# Substitutions in a minibinder against a Beutenbergiaceae ATP-binding protein

The target is an ATP-binding protein from Beutenbergiaceae, possibly a single domain of it.

Target sequence: MSVVMMCGPSGSGKSTFARTLERDGAVRLSFDVALHERGLTPLTTPPDVMAEVDADLRTRLADLVAGGRDVVLDLTFSTRAMRAEWRALIRTTGVEPVTVYLEVPRPELERRLARRGGAGADDVALTPEQIREHLDTFEPPTADEGPLRIVRQEEPTH

Starting minibinder, 89 residues: MEGLSRRERRKEIAYLLLFHLMMRQKNGYGVGDAGFDVVAEFYKKIMSPDFIKIVLELREEVLRDIRELKEEWAAGRDPLDFVERRRRR

The two are predicted to dock like this:
């Protein structure tokens, strides 16, 4: 069995990729989905509820791995610290997780994020400053963190 | 903020903001200026203008704390322990 940690900034296509693994039999765990099931969004969720959902996802992960299921963690995994914490947790189950990093050129991410709220997307459109901060604070993974698969998406010619 | 001095209210609000941002960071959401704005807007909908005035006064202090929390977390320490130490300070 396997555990995949999806990695990439907003707009990189993590959920689309994670859903392909889900269709192939993996259980997809998503913080955003767990909030949605409670009628909440990342903008409306009280912090004690965030803590409750976080703990629930960690418990569900442990149970699924113990049950022999493949798991894809459809979380942002935006920082080295977050990835290290989750990797340590997963290793206690005897599984070595693989980080799947969706690498998209920054201009393409900026275009996708700027269009997000107007194309039938579920997300609120970000200001240029919000986009810049989001992308500037994202920490690309490196191989010294553990097993890493890079999925590249080339910048469009236009 | 029943019965608390202004200094005590400020400390409790700083704790709430830092805990909120810690939970956002632990789940991969932003915690810089934009992340702070999300948290401030959350409280603006449910708290008094006086509460929000203190939130905005605390912005730079809390952003410094969350950056330090990130370093503590990267060093392998539990970010909740950091938040609880700052509350007791």
């Amino acid at each position: 069995m396997s555990v995949v940690m999806m990695c990439g900034p907003s707009g990189s296509g993590k959920s689309t990729f994670a859903r392909t693994l889900e269709r192939d039999g993996a259980v997809r765990l998503s913080f955003d989905v767990a909030l949605h099931e409670r009628g909440l969004t990342p903008l409306t969720t009280p912090p004690d509820v965030m803590a409750e959902v976080d703990a629930d996802l960690r418990t569900r992960l442990a149970d699924l791995v113990a049950g022999g299921r493949d798991v894809v963690l459809d979380l942002t995994f935006s920082t080295r610290a977050m990835r290290a914490e989750w990797r340590a947790l997963i290793r206690t189950t005897g599984v070595e997780p693989v980080t799947v990093y969706l690498e998209v050129p920054r201009p393409e991410l900026e275009r996708r994020l700027a269009r997000r709220g107007g194309a039938g997307a579920d997300d609120v459109a970000l200001t240029p400053e919000q986009i810049r901060e989001h992308l500037d604070t994202f920490e690309p993974p490196t191989a010294d963190e553990g097993p890493l698969r890079i999925v590249r998406q080339e910048e469009p010619t236009h | 903020m029943e019965g608390l001095s202004r200094r005590e209210r400020r400390k409790e609000i700083a704790y709430l903001l830092l805990f909120h941002l810690m939970m956002r960071q632990k789940n991969g959401y932003g915690v810089g200026d934009a992340g702070f704005d999300v948290v401030a807007e959350f409280y603006k909908k449910i708290m008094s203008p006086d509460f929000i005035k203190i939130v905005l006064e605390l912005r730079e202090e809390v952003l410094r704390d969350i950056r330090e929390l990130k370093e503590e977390w990267a060093a392998g320490r539990d970010p909740l322990d950091f938040v609880e130490r700052r509350r007791r300070r």

The site combines nonpolar target surface (F31, the P42–P47 stretch, M50, A81 and M82) with acidic residues, including D32, D54, E85, E133 and E139. All structures here come from modelling, and effects on binding are predicted from those structures rather than measured. Each variant is built on, and compared with, the incumbent, meaning the best design so far.

## N27Q

N27Q, in the binder's first helix, is expected to enhance affinity. Asparagine rests against target F31. Glutamine keeps that contact, hydrogen-bonds to target D54 and makes a backbone hydrogen bond with T76, which binder Y29 now also touches. The extra methylene probably brings the amide within reach of the carboxylate. This variant becomes the incumbent.

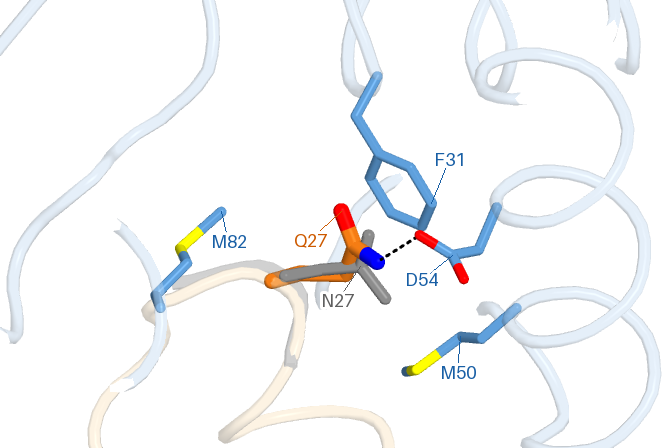
N27Q beside target F31, M50, D54 and M82, with the old side chain gray, the new one orange and target residues blue. Dashes in these pictures mark polar contacts in a single prediction; the text follows the consensus of the predictions, so the two can differ.

## Y29I+K70S+W73R+A74S

This combination is expected to reduce affinity sharply, and it yields no reliable bound structure. In the incumbent, loop residue Y29 meets target F31, P42, T76 and D32. On the third helix, K70 forms a salt bridge with target E139, W73 covers A81, M82 and E85, and A74 grazes A81. The loss cannot be assigned to any one substitution.

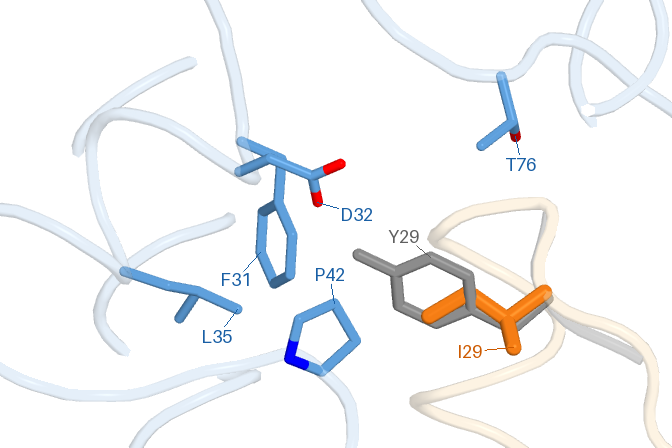
Y29I, overlaid on the incumbent's pose, with target F31, D32, L35, P42 and T76.

## W73Y

On its own, W73Y is expected to reduce affinity greatly. The tryptophan lies across target A81, M82 and E85 and hydrogen-bonds to E85. Tyrosine has a smaller ring and a differently placed donor, which may fit poorly in this background, but no dependable pose shows how.

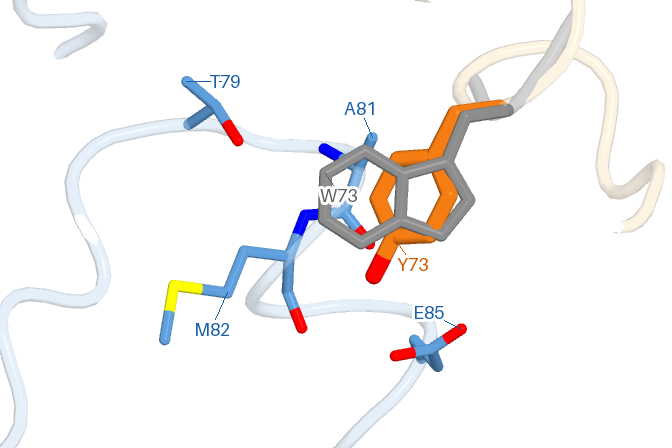
W73Y, overlaid on the incumbent's pose, with target T79, A81, M82 and E85.

## F19Y

A large reduction in affinity is expected from F19Y, and the binder's placement becomes uncertain. F19, in the first helix, sits against target P47, a typical pairing of aromatic ring and proline. The added hydroxyl may lack room or a partner, although the known contact does not settle this.

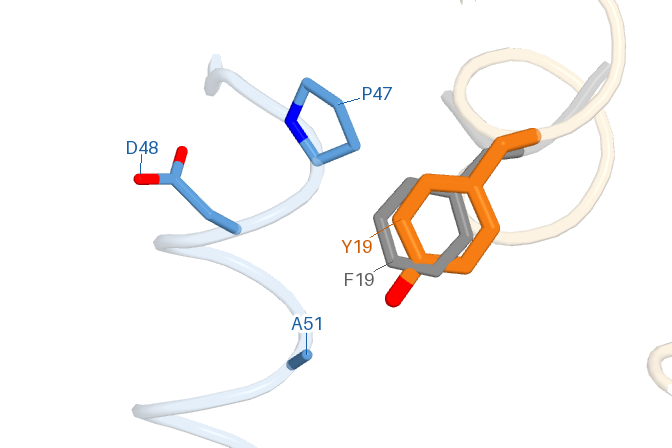
F19Y with target P47, D48 and A51.

## Y29F

Y29F is expected to leave affinity about the same. Phenylalanine stays against target F31 and P42 but gives up the T76 contact and the hydrogen bond to D32. The ring therefore seems to matter more than its hydroxyl. The incumbent keeps Y29.

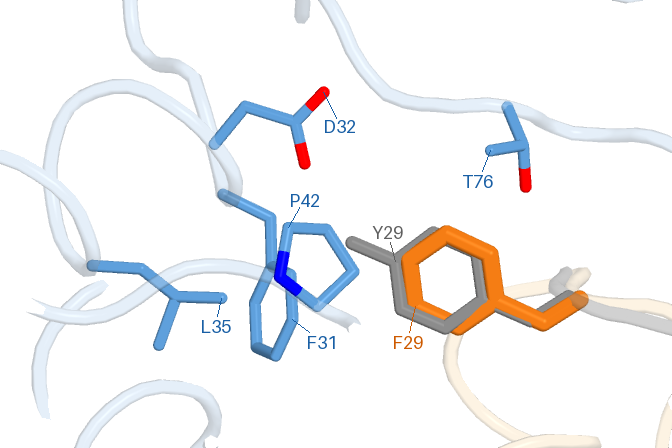
Y29F with target F31, D32, L35, P42 and T76.

## A34G

A34G, in the second helix, is expected to reduce affinity severely, with no credible complex modelled. Alanine touches target Q130 and makes a backbone hydrogen bond with E133. Glycine removes the methyl group and may loosen the helix that positions this backbone.

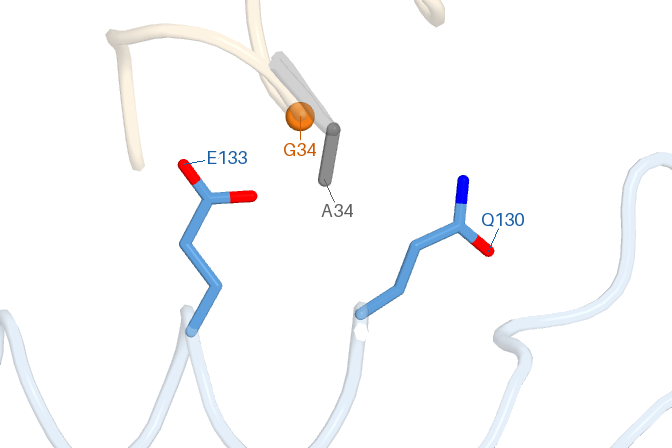
A34G, overlaid on the incumbent's pose, with target Q130 and E133.

## H20F

Affinity is expected to fall steeply with H20F. Like its first-helix neighbour F19, H20 rests on target P47. Phenylalanine is somewhat larger and lacks the polar ring nitrogens. Either difference could matter, and the resulting pose is too uncertain to say which.

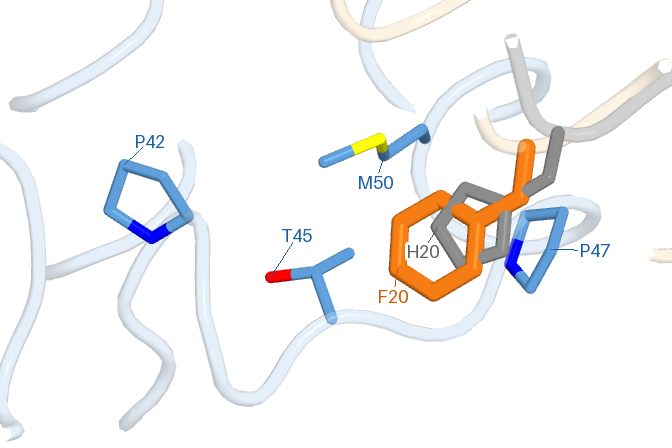
H20F with target P42, T45, P47 and M50.

## F19N+K26R+V38T+D81E

Together these are expected to reduce affinity greatly, leaving no trustworthy pose. F19N and V38T put polar groups at nonpolar contacts with target P47 and L43. K26R keeps a positive charge where lysine pairs with target E85, close to the like-charged R58. Binder D81 has no consistent target contact. Weaker hydrophobic packing is a plausible cause, but no substitution is isolated.

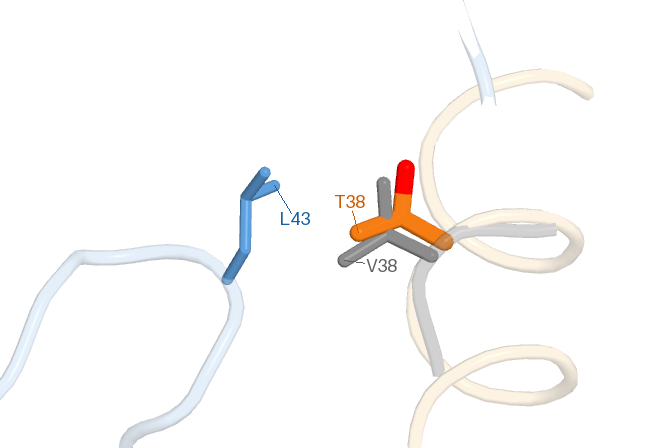
V38T, overlaid on the incumbent's pose, with target L43.

## A34T

Little change in affinity is expected from A34T. Threonine loses alanine's contact with target Q130, keeps the backbone hydrogen bond with E133 and adds another hydrogen bond to that residue. The gain and loss may roughly cancel, and A34 stays.

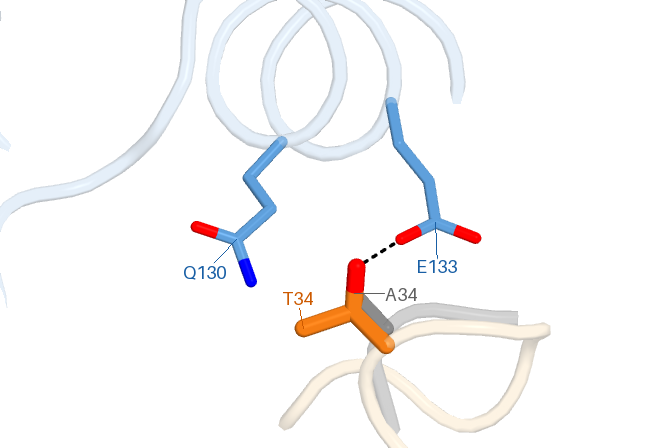
A34T with target Q130 and E133.

## Y29I

Y29I alone is expected to reduce affinity sharply, with no well-defined complex. Since phenylalanine is tolerated, losing the hydrogen bond to target D32 is an unlikely explanation. Branched isoleucine probably cannot replace a flat ring against F31 and P42. This substitution could by itself account for the earlier result with Y29I+K70S+W73R+A74S, though it does not clear the other three.

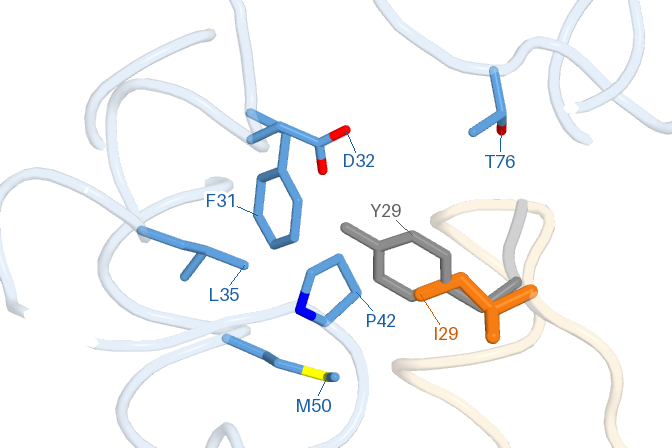
Y29I with target F31, D32, L35, P42, M50 and T76.

## F42Y

F42Y, in the second helix, is expected to enhance affinity. Phenylalanine contacts target T44 and P46, whereas tyrosine keeps only P46, and binder D37 now lies near the like-charged target E129. These contacts do not explain the gain. The variant becomes the incumbent, carrying N27Q+F42Y.

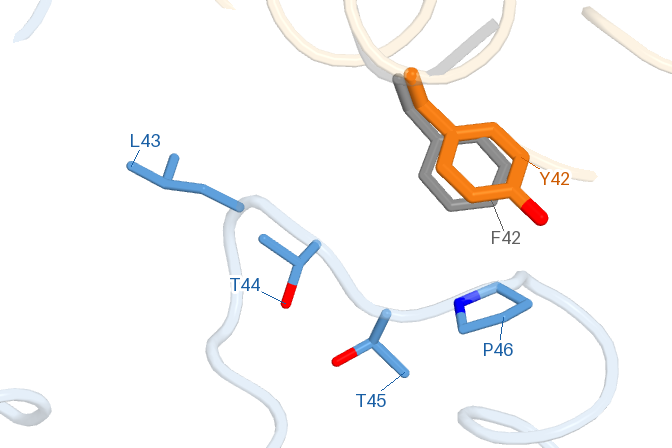
F42Y with target L43, T44, T45 and P46.

## G28H

G28H is expected to reduce affinity heavily, and no convincing pose emerges. G28, in the loop after the first helix, makes a backbone hydrogen bond with target S78. With the backbone this close, a ring may not fit, or the turn may depend on glycine's flexibility.

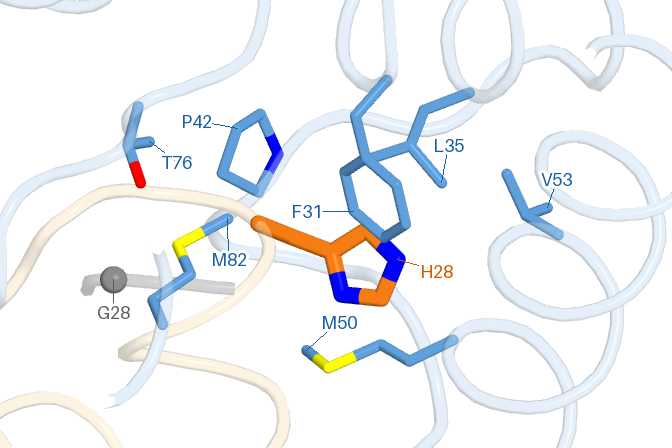
G28H, overlaid on the incumbent's pose, with target F31, L35, P42, M50, V53, T76 and M82.

## Q27Y

For Q27Y, the expected reduction in affinity is large, and the bound arrangement is unresolved. Glutamine touches target F31 while bonding to D54 and, through a backbone hydrogen bond, to T76. A bulky, rigid phenol probably cannot occupy the space that suits a slender amide.

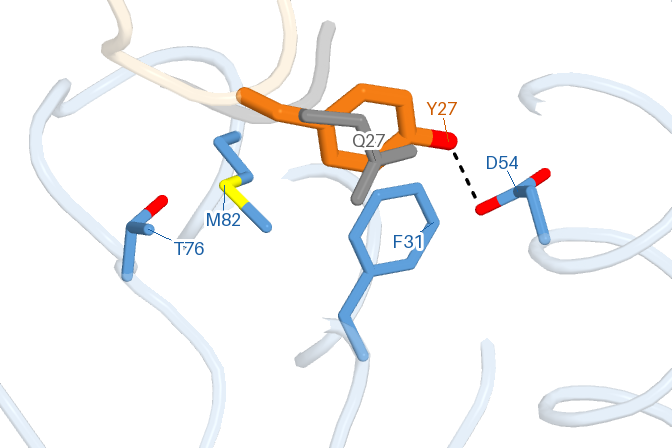
Q27Y with target F31, D54, T76 and M82.

## K26P+Q27L+V38T+K70F

This set is expected to reduce affinity greatly and gives no reliable complex. It removes the charges that pair binder K26 with target E85 and K70 with E139, drops the amide that bonds to D54, and makes the contact with L43 more polar. Proline may also distort the first helix. The individual contributions cannot be separated.

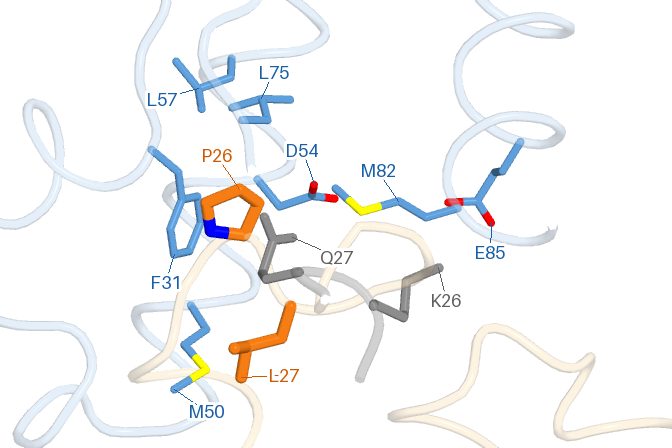
Q27L and K26P, overlaid on the incumbent's pose, with target F31, M50, D54, L57, L75, M82 and E85.

## A34V

A34V is expected to reduce affinity. In the current incumbent, alanine touches target E129, Q130 and E133. Valine loses E129 but retains the others and the backbone hydrogen bond with E133. Elsewhere, binder Y42 picks up target T44, and D37 no longer sits near E129. Valine resembles the tolerated threonine in shape, so its drawback may be branched bulk with no compensating hydroxyl.

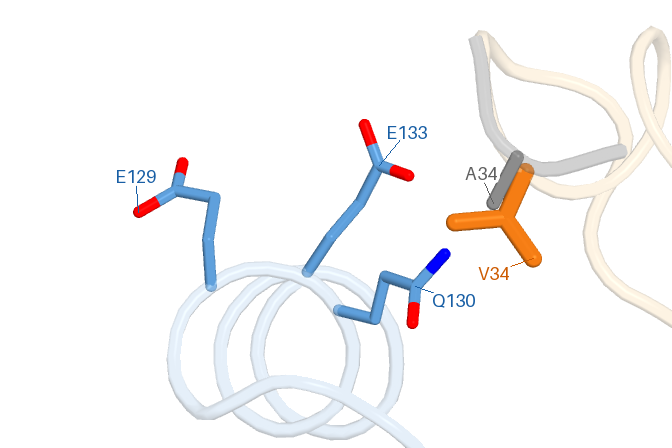
A34V with target E129, Q130 and E133.

## G30P+A34S+W73Y+A74E

These four together are expected to enhance affinity. Loop residue G30 only brushes target E133 and T137, while proline sits against E133 and may stiffen the loop. S34 hydrogen-bonds to E133 in place of alanine's contacts, and the backbone bonds from binder G32, D33 and G35 to E133 disappear. Y73 covers target A81, M82 and E85 and forms a hydrogen bond to E85 that W73 lacks in this incumbent. E74 trades a faint A81 contact for proximity to the like-charged E139, and binder Y42 regains T44.

No single substitution can take the credit. W73Y alone is strongly unfavorable in an earlier background, so its effect appears to depend on the accompanying changes, possibly including F42Y. All four are carried forward.

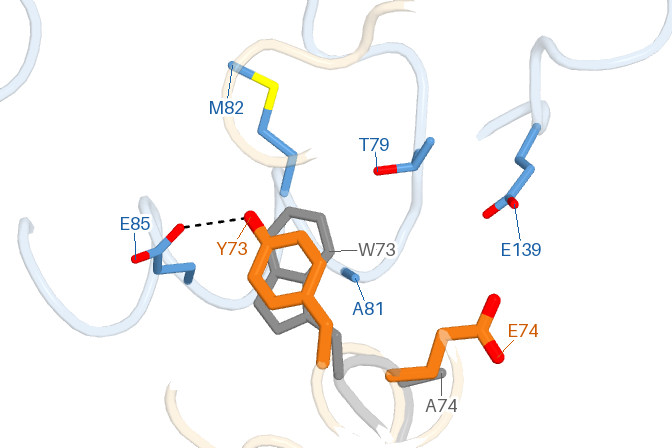
W73Y and A74E with target T79, A81, M82, E85 and E139.

## The resulting design

The best design overall carries N27Q+G30P+A34S+F42Y+W73Y+A74E. It is expected to enhance affinity greatly over the start, and its interface is modelled with confidence.

Final sequence: MEGLSRRERRKEIAYLLLFHLMMRQKQGYPVGDSGFDVVAEYYKKIMSPDFIKIVLELREEVLRDIRELKEEYEAGRDPLDFVERRRRR

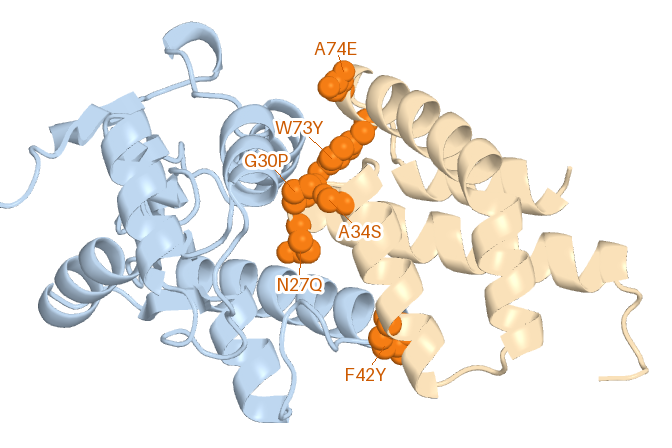
The whole final complex, with the target pale blue, the binder pale orange and side chains that differ from the start as orange spheres.

## What the predictions favor

The predictions favor a closely fitted first helix and adjoining loop. Binder F19 and H20 meet target P47, and even the similar rings tried there are poorly tolerated. M23 and R24 lie against target M50, and K26 pairs with E85, though none of these is tested alone. Position 27 does best with glutamine, whose amide reaches target D54. Glycine suits position 28, and position 29 needs an aromatic ring near target P42, with the hydroxyl optional.

On the second helix, position 34 favors alanine or a small hydroxyl-bearing side chain facing target E133. V38 covers target L43, and tyrosine is preferred to phenylalanine at 42, beside target P46. On the third helix, an aromatic residue at 73 covers target A81, M82 and E85. Tyrosine there, like P30, S34 and E74, is supported only as part of the final combination.

The changes to avoid are tyrosine at 19 or 27, phenylalanine at 20, histidine at 28, isoleucine at 29, glycine or valine at 34, and W73Y without accompanying changes.